# Substitutions in a nanobody against a Reichenbachiella phosphatase

The target was a phosphatase from Reichenbachiella, possibly just one domain of the protein.

Target sequence: MQSVTIPVPAEAKGLIFDLDGTVIDSMPLHYKAYNHSLEPWGVTYPHDVFLSRGGIPTQDTMHIISEENNIVDFDVALALQRKRTYVDANLDQITLIQPIMEIIKEYHGQVPMAVGTGSNRDTVERMFAMFGLGQYFEHVVTATDVSQFKPHPETFLKCAELIQIAPKDCVVFEDGKPGMVAAETAGMQVVDVTQYL

Starting nanobody: QVQLVESGGGLVQPRGSLRLSCAASGFTFRILMMSWYRQAPGKEREMVSTIFTLDGSTNYSDSVKGRFTISRDNAKNTVYLHMNSLKPEDTAVYYCNAFSYVKDPWGQGTQVTVSS

Structure prediction before any mutation:
């Protein structure tokens, strides 16, 4: 069996993982959900544009789409509700990203680990229950737990605080530009998982 | 057209001070953070300081903490880097960056040279 190996820096004393697009392969579902959410306005969100914008919060993405398409009378609350409802109804389409799960299993009990995600706590708890991720992670920082979202470093700084590791000794696994900026701003090393997947 | 214009670089003596400025214009989506980076000859570009526009919070690299201060003009989408106690090691081209999710342009850079 051919496997992909994602490097872990040898000096890492703490590992911090993003969730969507890093631990779970949720991006195909989010793509479908965006297009579903925009149906009332007749707008299609192109796949190549979606791929280029990984890690941007949903509310900001909706505003960007509205601006780019000159949508008059855009109801962002309805679009958000439609996207959430679609995702919630289709969670069974999400799978684990196996090269990342191999790291998680290998380092569990060896170094402290946390999840730092832009998803809200309710969604995170459902994913953790679905995949049994709670056995690996005692500490999770969600969008609900912070005042400032990525690219602000708060999410990852709280992860480092909870696992009691100095930021300079943490490695962040991320798939999106805002999260990579957040990790760098926090003084952490970052592994861009998309370079290996 | 999105534009970042840096100014304020130059030649300065050790322990001297300098103020860099960066004016941003042409952004259609809000700017979330503005940063200073620097690149010394033969080195990778590195973060120096960042300011977040929503709450004004700041971050600094360890090499400049206590010597450099980032600030912004609340009306002008302009950030400043106040550099004090300059060292020869601070010699680099200093670049401004702004991040707005879909646009993250760089300025052309301003040279800072600290000589003895």
């Amino acid at each position: 069996m051919q496997s992909v190996t994602i490097p872990v820096p040898a000096e890492a004393k703490g590992l911090i993982f993003d969730l969507d697009g890093t631990v779970i392969d949720s991006m195909p579902l989010h793509y479908k959900a965006y297009n579903h959410s925009l149906e009332p306005w007749g707008v299609t969100y192109p796949h190549d544009v979606f791929l280029s914008r990984g890690g941007i919060p949903t509310q900001d993405t909706m505003h960007i789409i509205s601006e780019e398409n000159n949508i008059v009378d855009f109801d962002v609350a309805l679009a958000l509700q439609r996207k959430r409802t679609y995702v919630d109804a289709n969670l069974d389409q999400i799978t684990l990203i196996q090269p990342i799960m191999e790291i998680i299993k290998e380092y569990h009990g060896q170094v402290p680990m946390a999840v730092g995600t832009g998803s809200n706590r309710d969604t995170v708890e459902r994913m953790f229950a679905m995949f049994g991720l709670g056995q690996y992670f005692e500490h999770v920082v969600t969008a609900t737990d912070v005042s400032q979202f990525k690219p602000h470093p708060e999410t990852f700084l709280k992860c480092a605080e909870l696992i009691q590791i100095a930021p300079k000794d943490c490695v962040v696994f991320e798939d999106g530009k805002p999260g990579m900026v957040a990790a760098e701003t926090a003084g952490m090393q970052v592994v861009d998982v998309t370079q290996y997947l | 057209q999105v534009q970042l214009v840096e100014s304020g670089g130059g030649l300065v003596q050790p322990r001297g001070s300098l103020r860099l400025s960066c004016a941003a214009s042409g952004f259609t989506f809000r700017i979330l953070m503005m940063s200073w980076y620097r690149q010394a000859p033969g080195k990778e570009r590195e973060m120096v300081s960042t300011i977040f526009t929503l709450d004004g919070s700041t971050n600094y690299s360890d090499s400049v903490k206590g010597r450099f201060t980032i600030s912004r003009d609340n009306a002008k989408n302009t950030v400043y880097l106040h550099m004090n106690s300059l060292k020869p090691e601070d010699t680099a081209v200093y670049y401004c960056n702004a991040f707005s999710y879909v646009k993250d342009p760089w300025g052309q850079g301003t040279q800072v040279t600290v000589s003895s």

The target's site combined helical residues, including Arg53, Asp60, Ile64, Pro153, Lys177, Pro178, Val181 and Thr185, with loop residues Ile56, Pro57, Gln148, Lys150, Pro151 and His152. All three of the nanobody's binding loops, or CDRs, touched it. Numbering is sequential along each chain, with no antibody scheme.

Nothing here was measured: the structures were computed, and every verdict on binding is a prediction from the modelled interface.

## 1. F52R and N59K

The predicted call for F52R with N59K, both in CDR2, was a large loss against the starting design. Phe52 had packed against the target's Pro151, His152, Pro153 and Thr185, and Asn59 against Thr185. The mutant could not be placed reliably. Two long, positive side chains may have suited this mostly uncharged patch poorly, but their effects could not be separated.

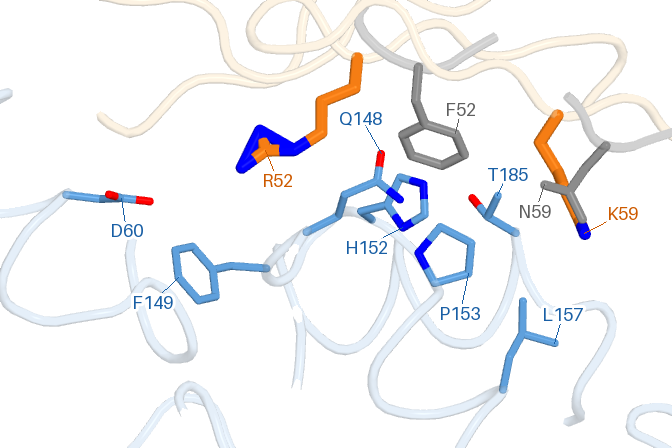
F52R and N59K near target His152, Pro153 and Thr185, with old side chains gray, new ones orange and target residues blue. In every panel, a dashed line is a polar contact in that particular model; the text goes by what most predictions agree on, which may be fewer bonds.

## 2. M33L

Swapped into the starting design, M33L in CDR1 severely impaired predicted binding. Met33 had rested on the target's Pro151 and Val181, whereas the leucine mutant had no dependable binding arrangement. Both residues are hydrophobic, so methionine's flexible, unbranched shape may have been what mattered.

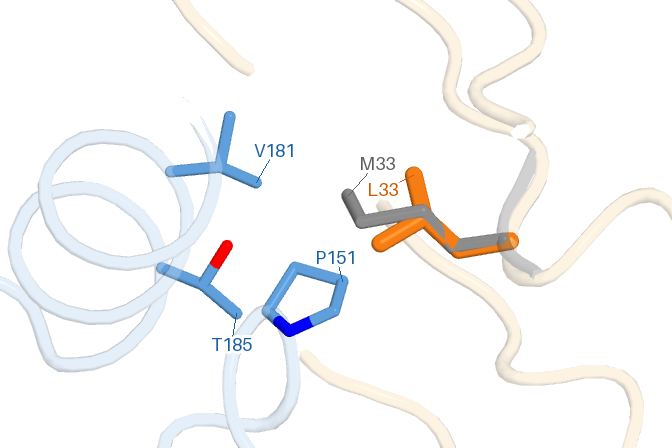
M33L with target Pro151, Val181 and Thr185.

## 3. L54G

For L54G in CDR2, predicted binding was up. Both leucine and glycine only grazed the target's Gln148, but the neighboring binder residue Asp55 gained a hydrogen bond to target His152. Removing a bulky side chain perhaps let the loop settle. This mutant became the best design so far.

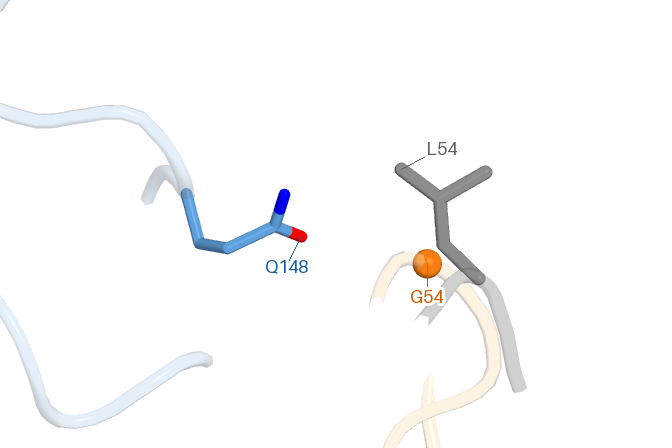
L54G beside target Gln148.

## 4. S57W

Following S57W in CDR2, the nanobody was predicted to bind more strongly. Serine's hydrogen bond to target His152 gave way to tryptophan packing across His152, Pro153 and Thr185. The broad ring apparently outweighed two further losses: binder Met33 left target Pro151, and binder Asn59 lost a hydrogen bond to the target's Thr185 backbone. S57W was carried forward alongside L54G.

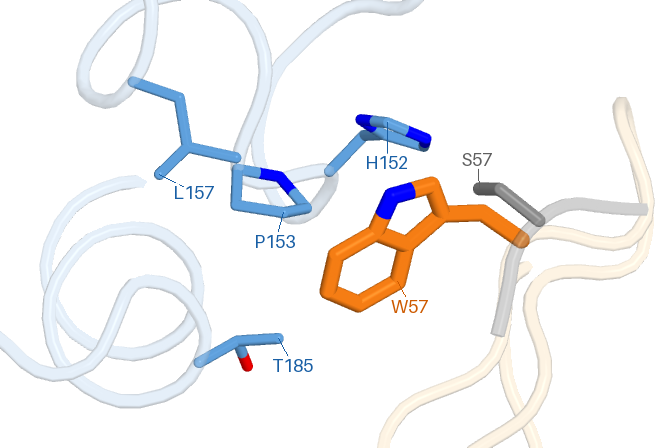
S57W with target His152, Pro153, Leu157 and Thr185.

## 5. N59G and Y101F

The modelled interaction of the N59G and Y101F mutant lost much of its strength against the best design so far. In CDR3, Tyr101 had packed on the target's Ile56, Pro57, Asp60, Pro151 and Pro178 and hydrogen-bonded to the Lys150 backbone. Phe101, lacking the hydroxyl, instead lay against target Arg53, Ile56 and Ile64, with a backbone hydrogen bond to Arg53.

Gly59 gave up a faint touch on target Thr185, and binder Arg30 lost its salt bridge to target Asp60. The missing hydroxyl was a plausible cause, though N59G could have contributed.

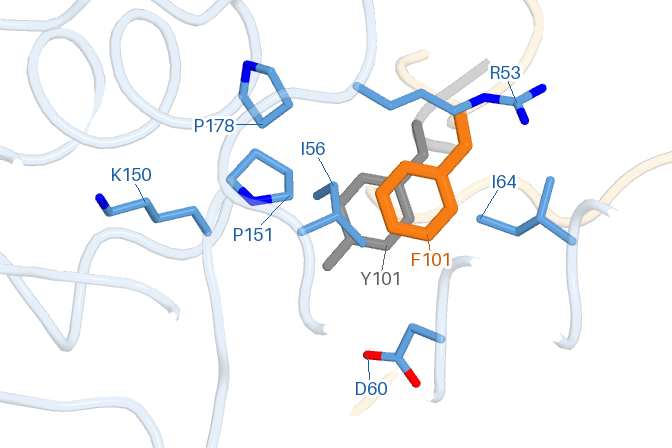
Y101F with target Arg53, Ile56, Asp60, Ile64, Lys150 and Pro151.

## 6. G54T

The predicted call for G54T was essentially no change. Threonine made a hydrogen bond to the target's Gln148, which glycine had only brushed. Such a bond may gain little when water is an equally good partner. Gly54 stayed.

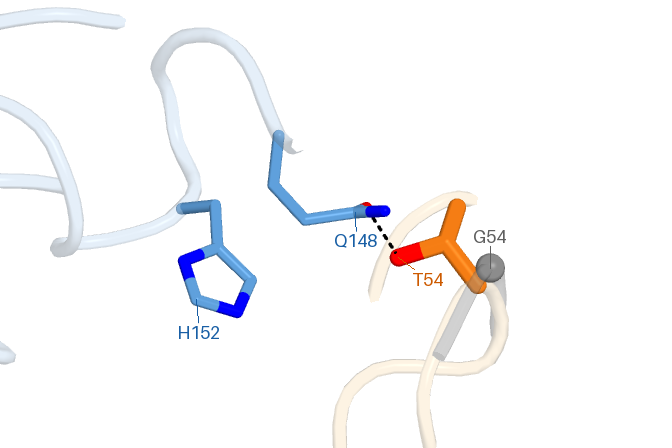
G54T with target Gln148 and His152.

## 7. F99Y and S100N

Introduced into the best design so far, F99Y and S100N in CDR3 boosted predicted binding. Tyr99 kept phenylalanine's packing on target Pro151 and Lys177 but dropped Pro178, while binder Met33 regained target Pro151. Neither Ser100 nor Asn100 held a lasting target contact. These shifts did not clearly explain the gain or single out either substitution. Both were carried forward.

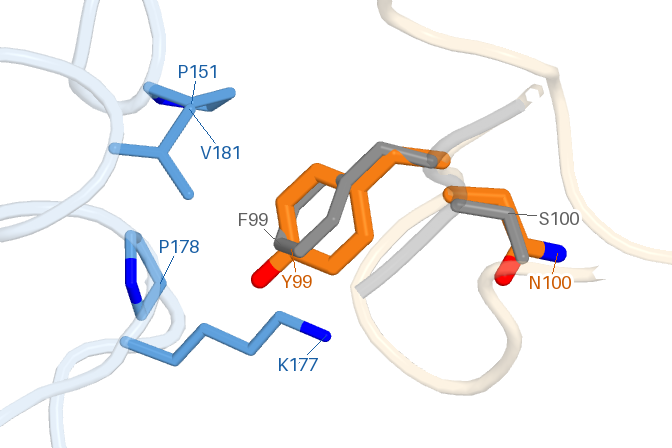
F99Y and S100N near target Pro151, Lys177, Pro178 and Val181.

## 8. D104Y

With D104Y in CDR3, predicted binding was down. Aspartate had formed a salt bridge with the target's Lys177, whereas tyrosine merely packed against it. Binder Met33 also slipped off target Pro151. The lysine seemed to favor an opposite charge over a ring, and Asp104 was retained.

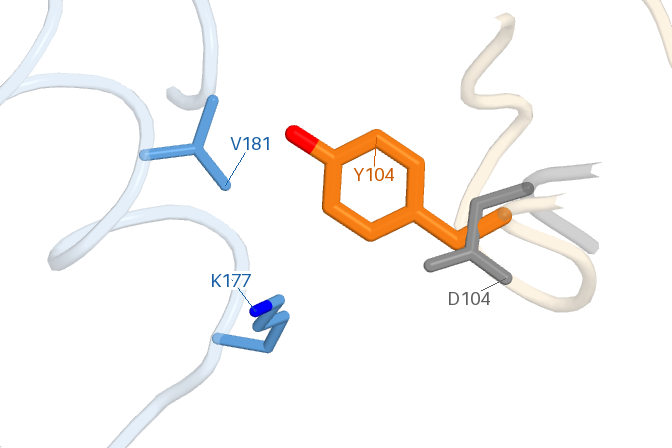
D104Y with target Lys177 and Val181.

## 9. M33V

After M33V, the nanobody was expected to bind more weakly. Valine made no stable contact where methionine had reached the target's Pro151 and Val181. It was probably too short, and the leucine result suggested that branching was also unwelcome. Met33 stayed.

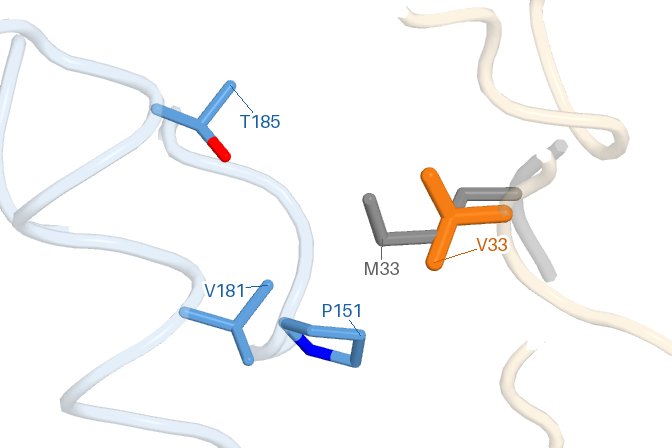
M33V with target Pro151, Val181 and Thr185.

## 10. M33V and W57S

The predicted interaction of the mutant combining M33V and W57S fell far below that of the best design so far. Val33 again missed target Pro151 and Val181. Ser57 recovered its hydrogen bond to target His152, and binder Asn59 packed on target Thr185, but tryptophan's broad coverage was gone. The drop exceeded that of M33V alone, supporting a separate contribution from Trp57.

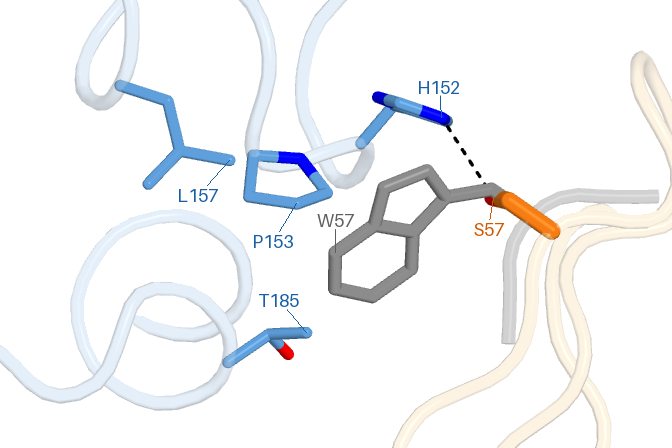
W57S with target His152, Pro153, Leu157 and Thr185.

## 11. R30N

For R30N in CDR1, the predicted verdict was no real change. Arginine's salt bridge to target Asp60 disappeared, and asparagine found no regular partner. Binder Phe29 left target Asp60 and binder Val102 left target Arg53, while binder Thr28 and Phe29 picked up target Glu67. Either that compensated or the salt bridge was worth little. Arg30 remained.

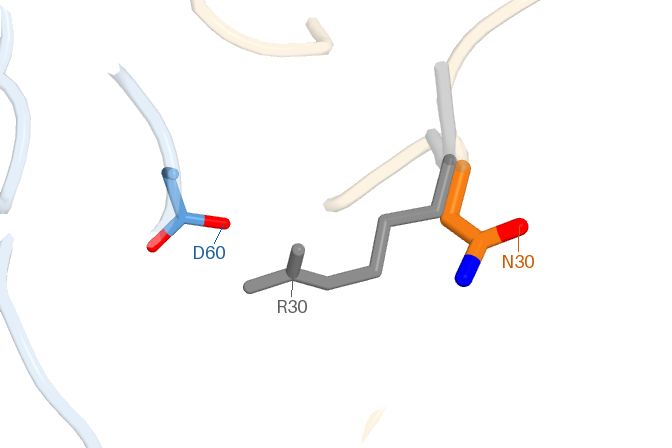
R30N beside target Asp60.

## 12. V102L

Placed in the best design so far, V102L in CDR3 did not appreciably alter predicted binding. Leucine packed on the target's Arg53 and Ile64 just as valine had. The spot seemed to accept either aliphatic side chain without rewarding the extra carbon, and Val102 was kept.

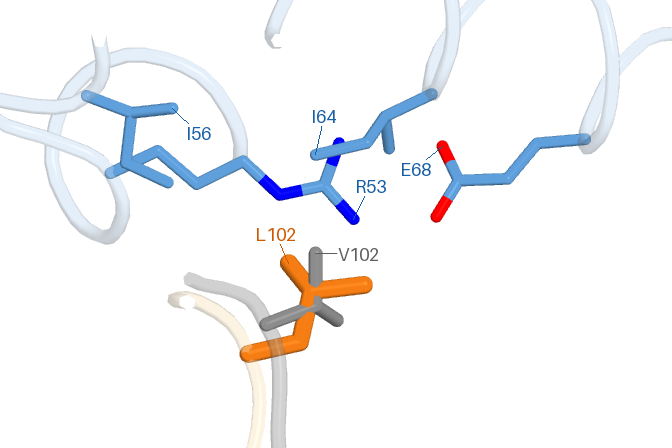
V102L with target Arg53, Ile56, Ile64 and Glu68.

## 13. F52S

The prediction for F52S was that binding went down. Phenylalanine had covered target Pro151, His152, Pro153 and Thr185, while little serine only skimmed His152. Binder Trp57 and Tyr99 gained target Leu157 and Val181 respectively, but binder Met33 lost Val181 and Val102 lost Arg53. The reshuffle apparently could not replace the ring.

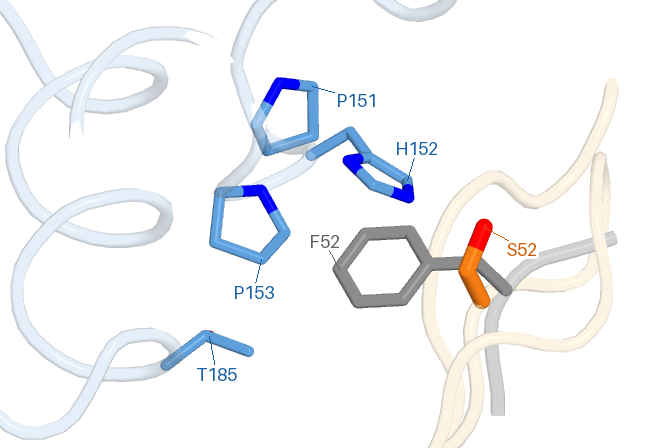
F52S with target Pro151, His152, Pro153 and Thr185.

## 14. F52L

Following F52L, the nanobody bound more weakly in the model. Of phenylalanine's partners, leucine kept only target His152, and binder Met33 lost target Pro151. Hydrophobicity alone seemed insufficient, perhaps because a flat aromatic face fits better against proline and histidine rings.

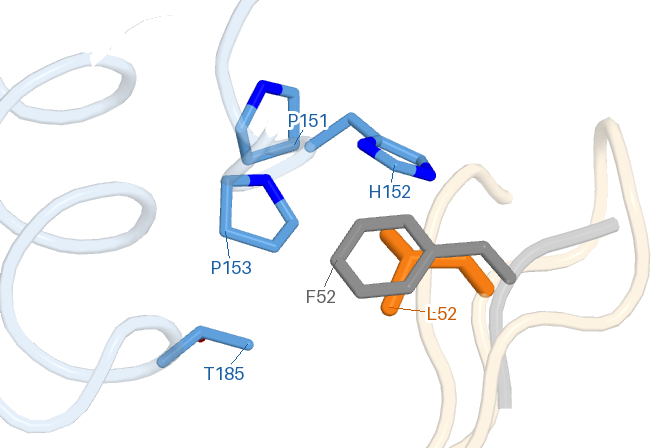
F52L with target Pro151, His152, Pro153 and Thr185.

## 15. D55H

The modelled interaction of the D55H mutant was far weaker than that of the best design so far. Histidine preserved this CDR2 position's packing on target Gln148 but lost the hydrogen bond to target His152. A compact, negatively charged acceptor probably suited His152 better than a second imidazole, so Asp55 stayed.

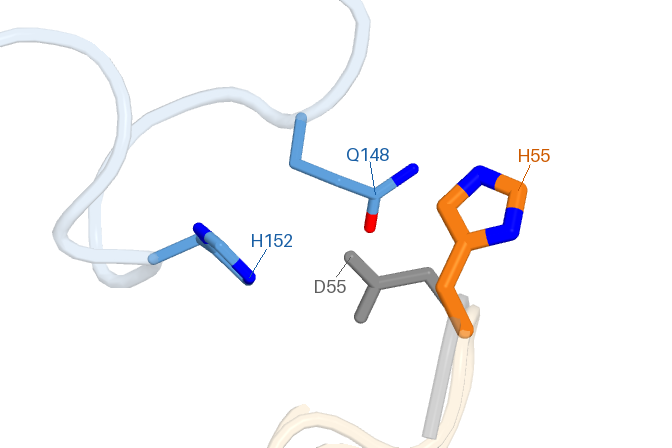
D55H with target Gln148 and His152.

## 16. N59D

The predicted call for N59D was about even. Asparagine and the similarly sized aspartate each made only marginal contact with target Thr185, so the added charge presumably had little to act on. Asn59 was kept.

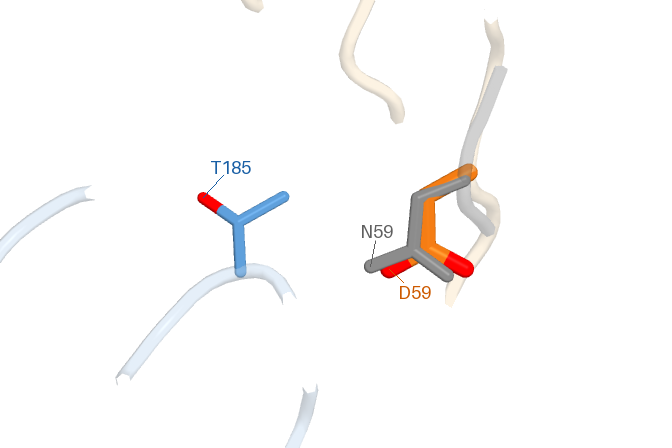
N59D beside target Thr185.

## 17. F52I

Swapped into the best design so far, F52I sharply impaired predicted binding. Isoleucine held on to target His152 but lost Pro151, Pro153 and Thr185, and binder Val102 came off target Arg53. The missing ring again seemed costly, although the contacts did not explain why isoleucine fared worse than leucine or serine.

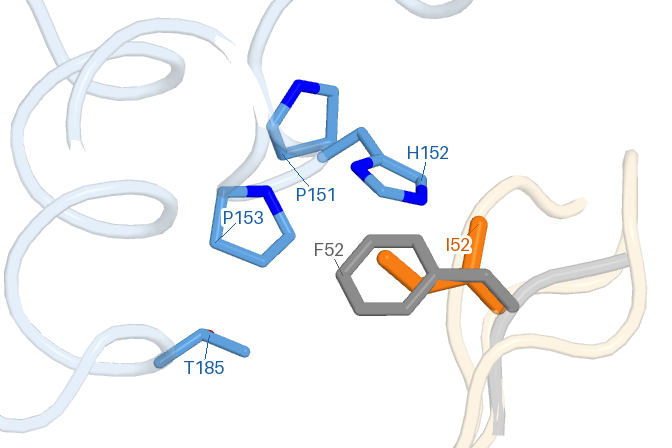
F52I with target Pro151, His152, Pro153 and Thr185.

## 18. Y101V

With Y101V, predicted binding was far down. Valine packed only on target Arg53 and Ile56, giving up most of tyrosine's reach and its hydrogen bond to the target's Lys150 backbone. Binder Phe29 and Arg30 also lost target Asp60, and binder Val102 lost Arg53. Together with the earlier Phe101 mutant, this suggested that the ring and hydroxyl anchored the surrounding interface.

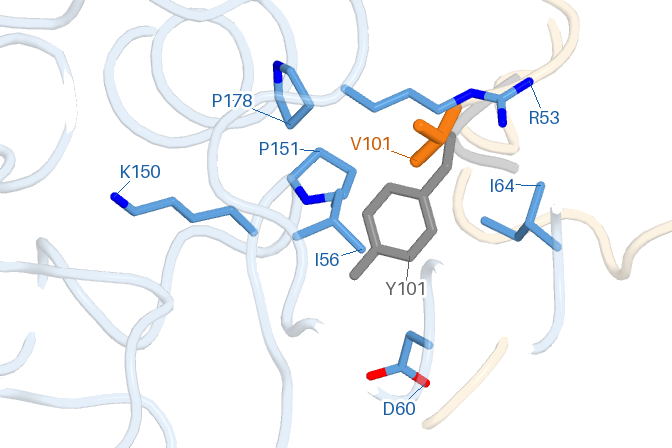
Y101V with target Arg53, Ile56, Asp60, Lys150, Pro151 and Pro178.

## The best design and what the target favored

Mutant 7 was the overall best, carrying L54G, S57W, F99Y and S100N. Its interface was modelled with confidence, and its predicted binding was far better than at the start.

Final sequence: QVQLVESGGGLVQPRGSLRLSCAASGFTFRILMMSWYRQAPGKEREMVSTIFTGDGWTNYSDSVKGRFTISRDNAKNTVYLHMNSLKPEDTAVYYCNAYNYVKDPWGQGTQVTVSS

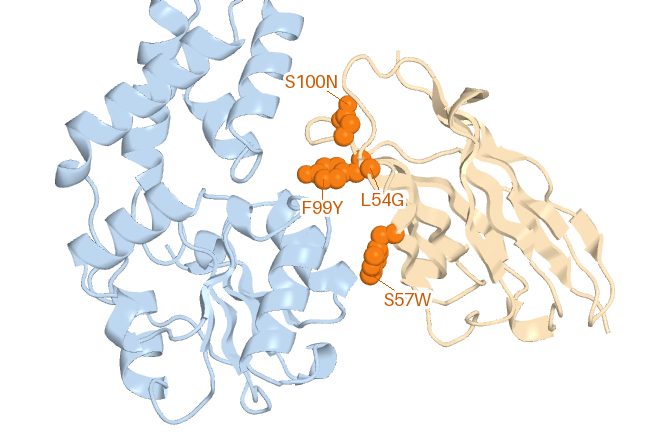
The final complex, with the target pale blue, the binder pale orange and side chains that differ from the start as orange spheres.

The predictions favored aromatic cover over the target's Pro151, His152, Pro153 and Thr185, supplied by binder Phe52 and Trp57. They also favored tyrosine at binder position 101, reaching the target's Lys150 backbone, and unbranched methionine at 33, bridging target Pro151 and Val181. Aspartates at binder positions 55 and 104 suited target His152 and Lys177.

Glycine or threonine was preferred to leucine at binder position 54, while Tyr99 and Asn100 were supported only as a pair. Binder positions 30, 59 and 102 tolerated asparagine, aspartate and leucine respectively. By these predictions, a binder should avoid losing the rings at 52, 57 or 101, placing branched side chains at 33, or trading either key aspartate for a ring.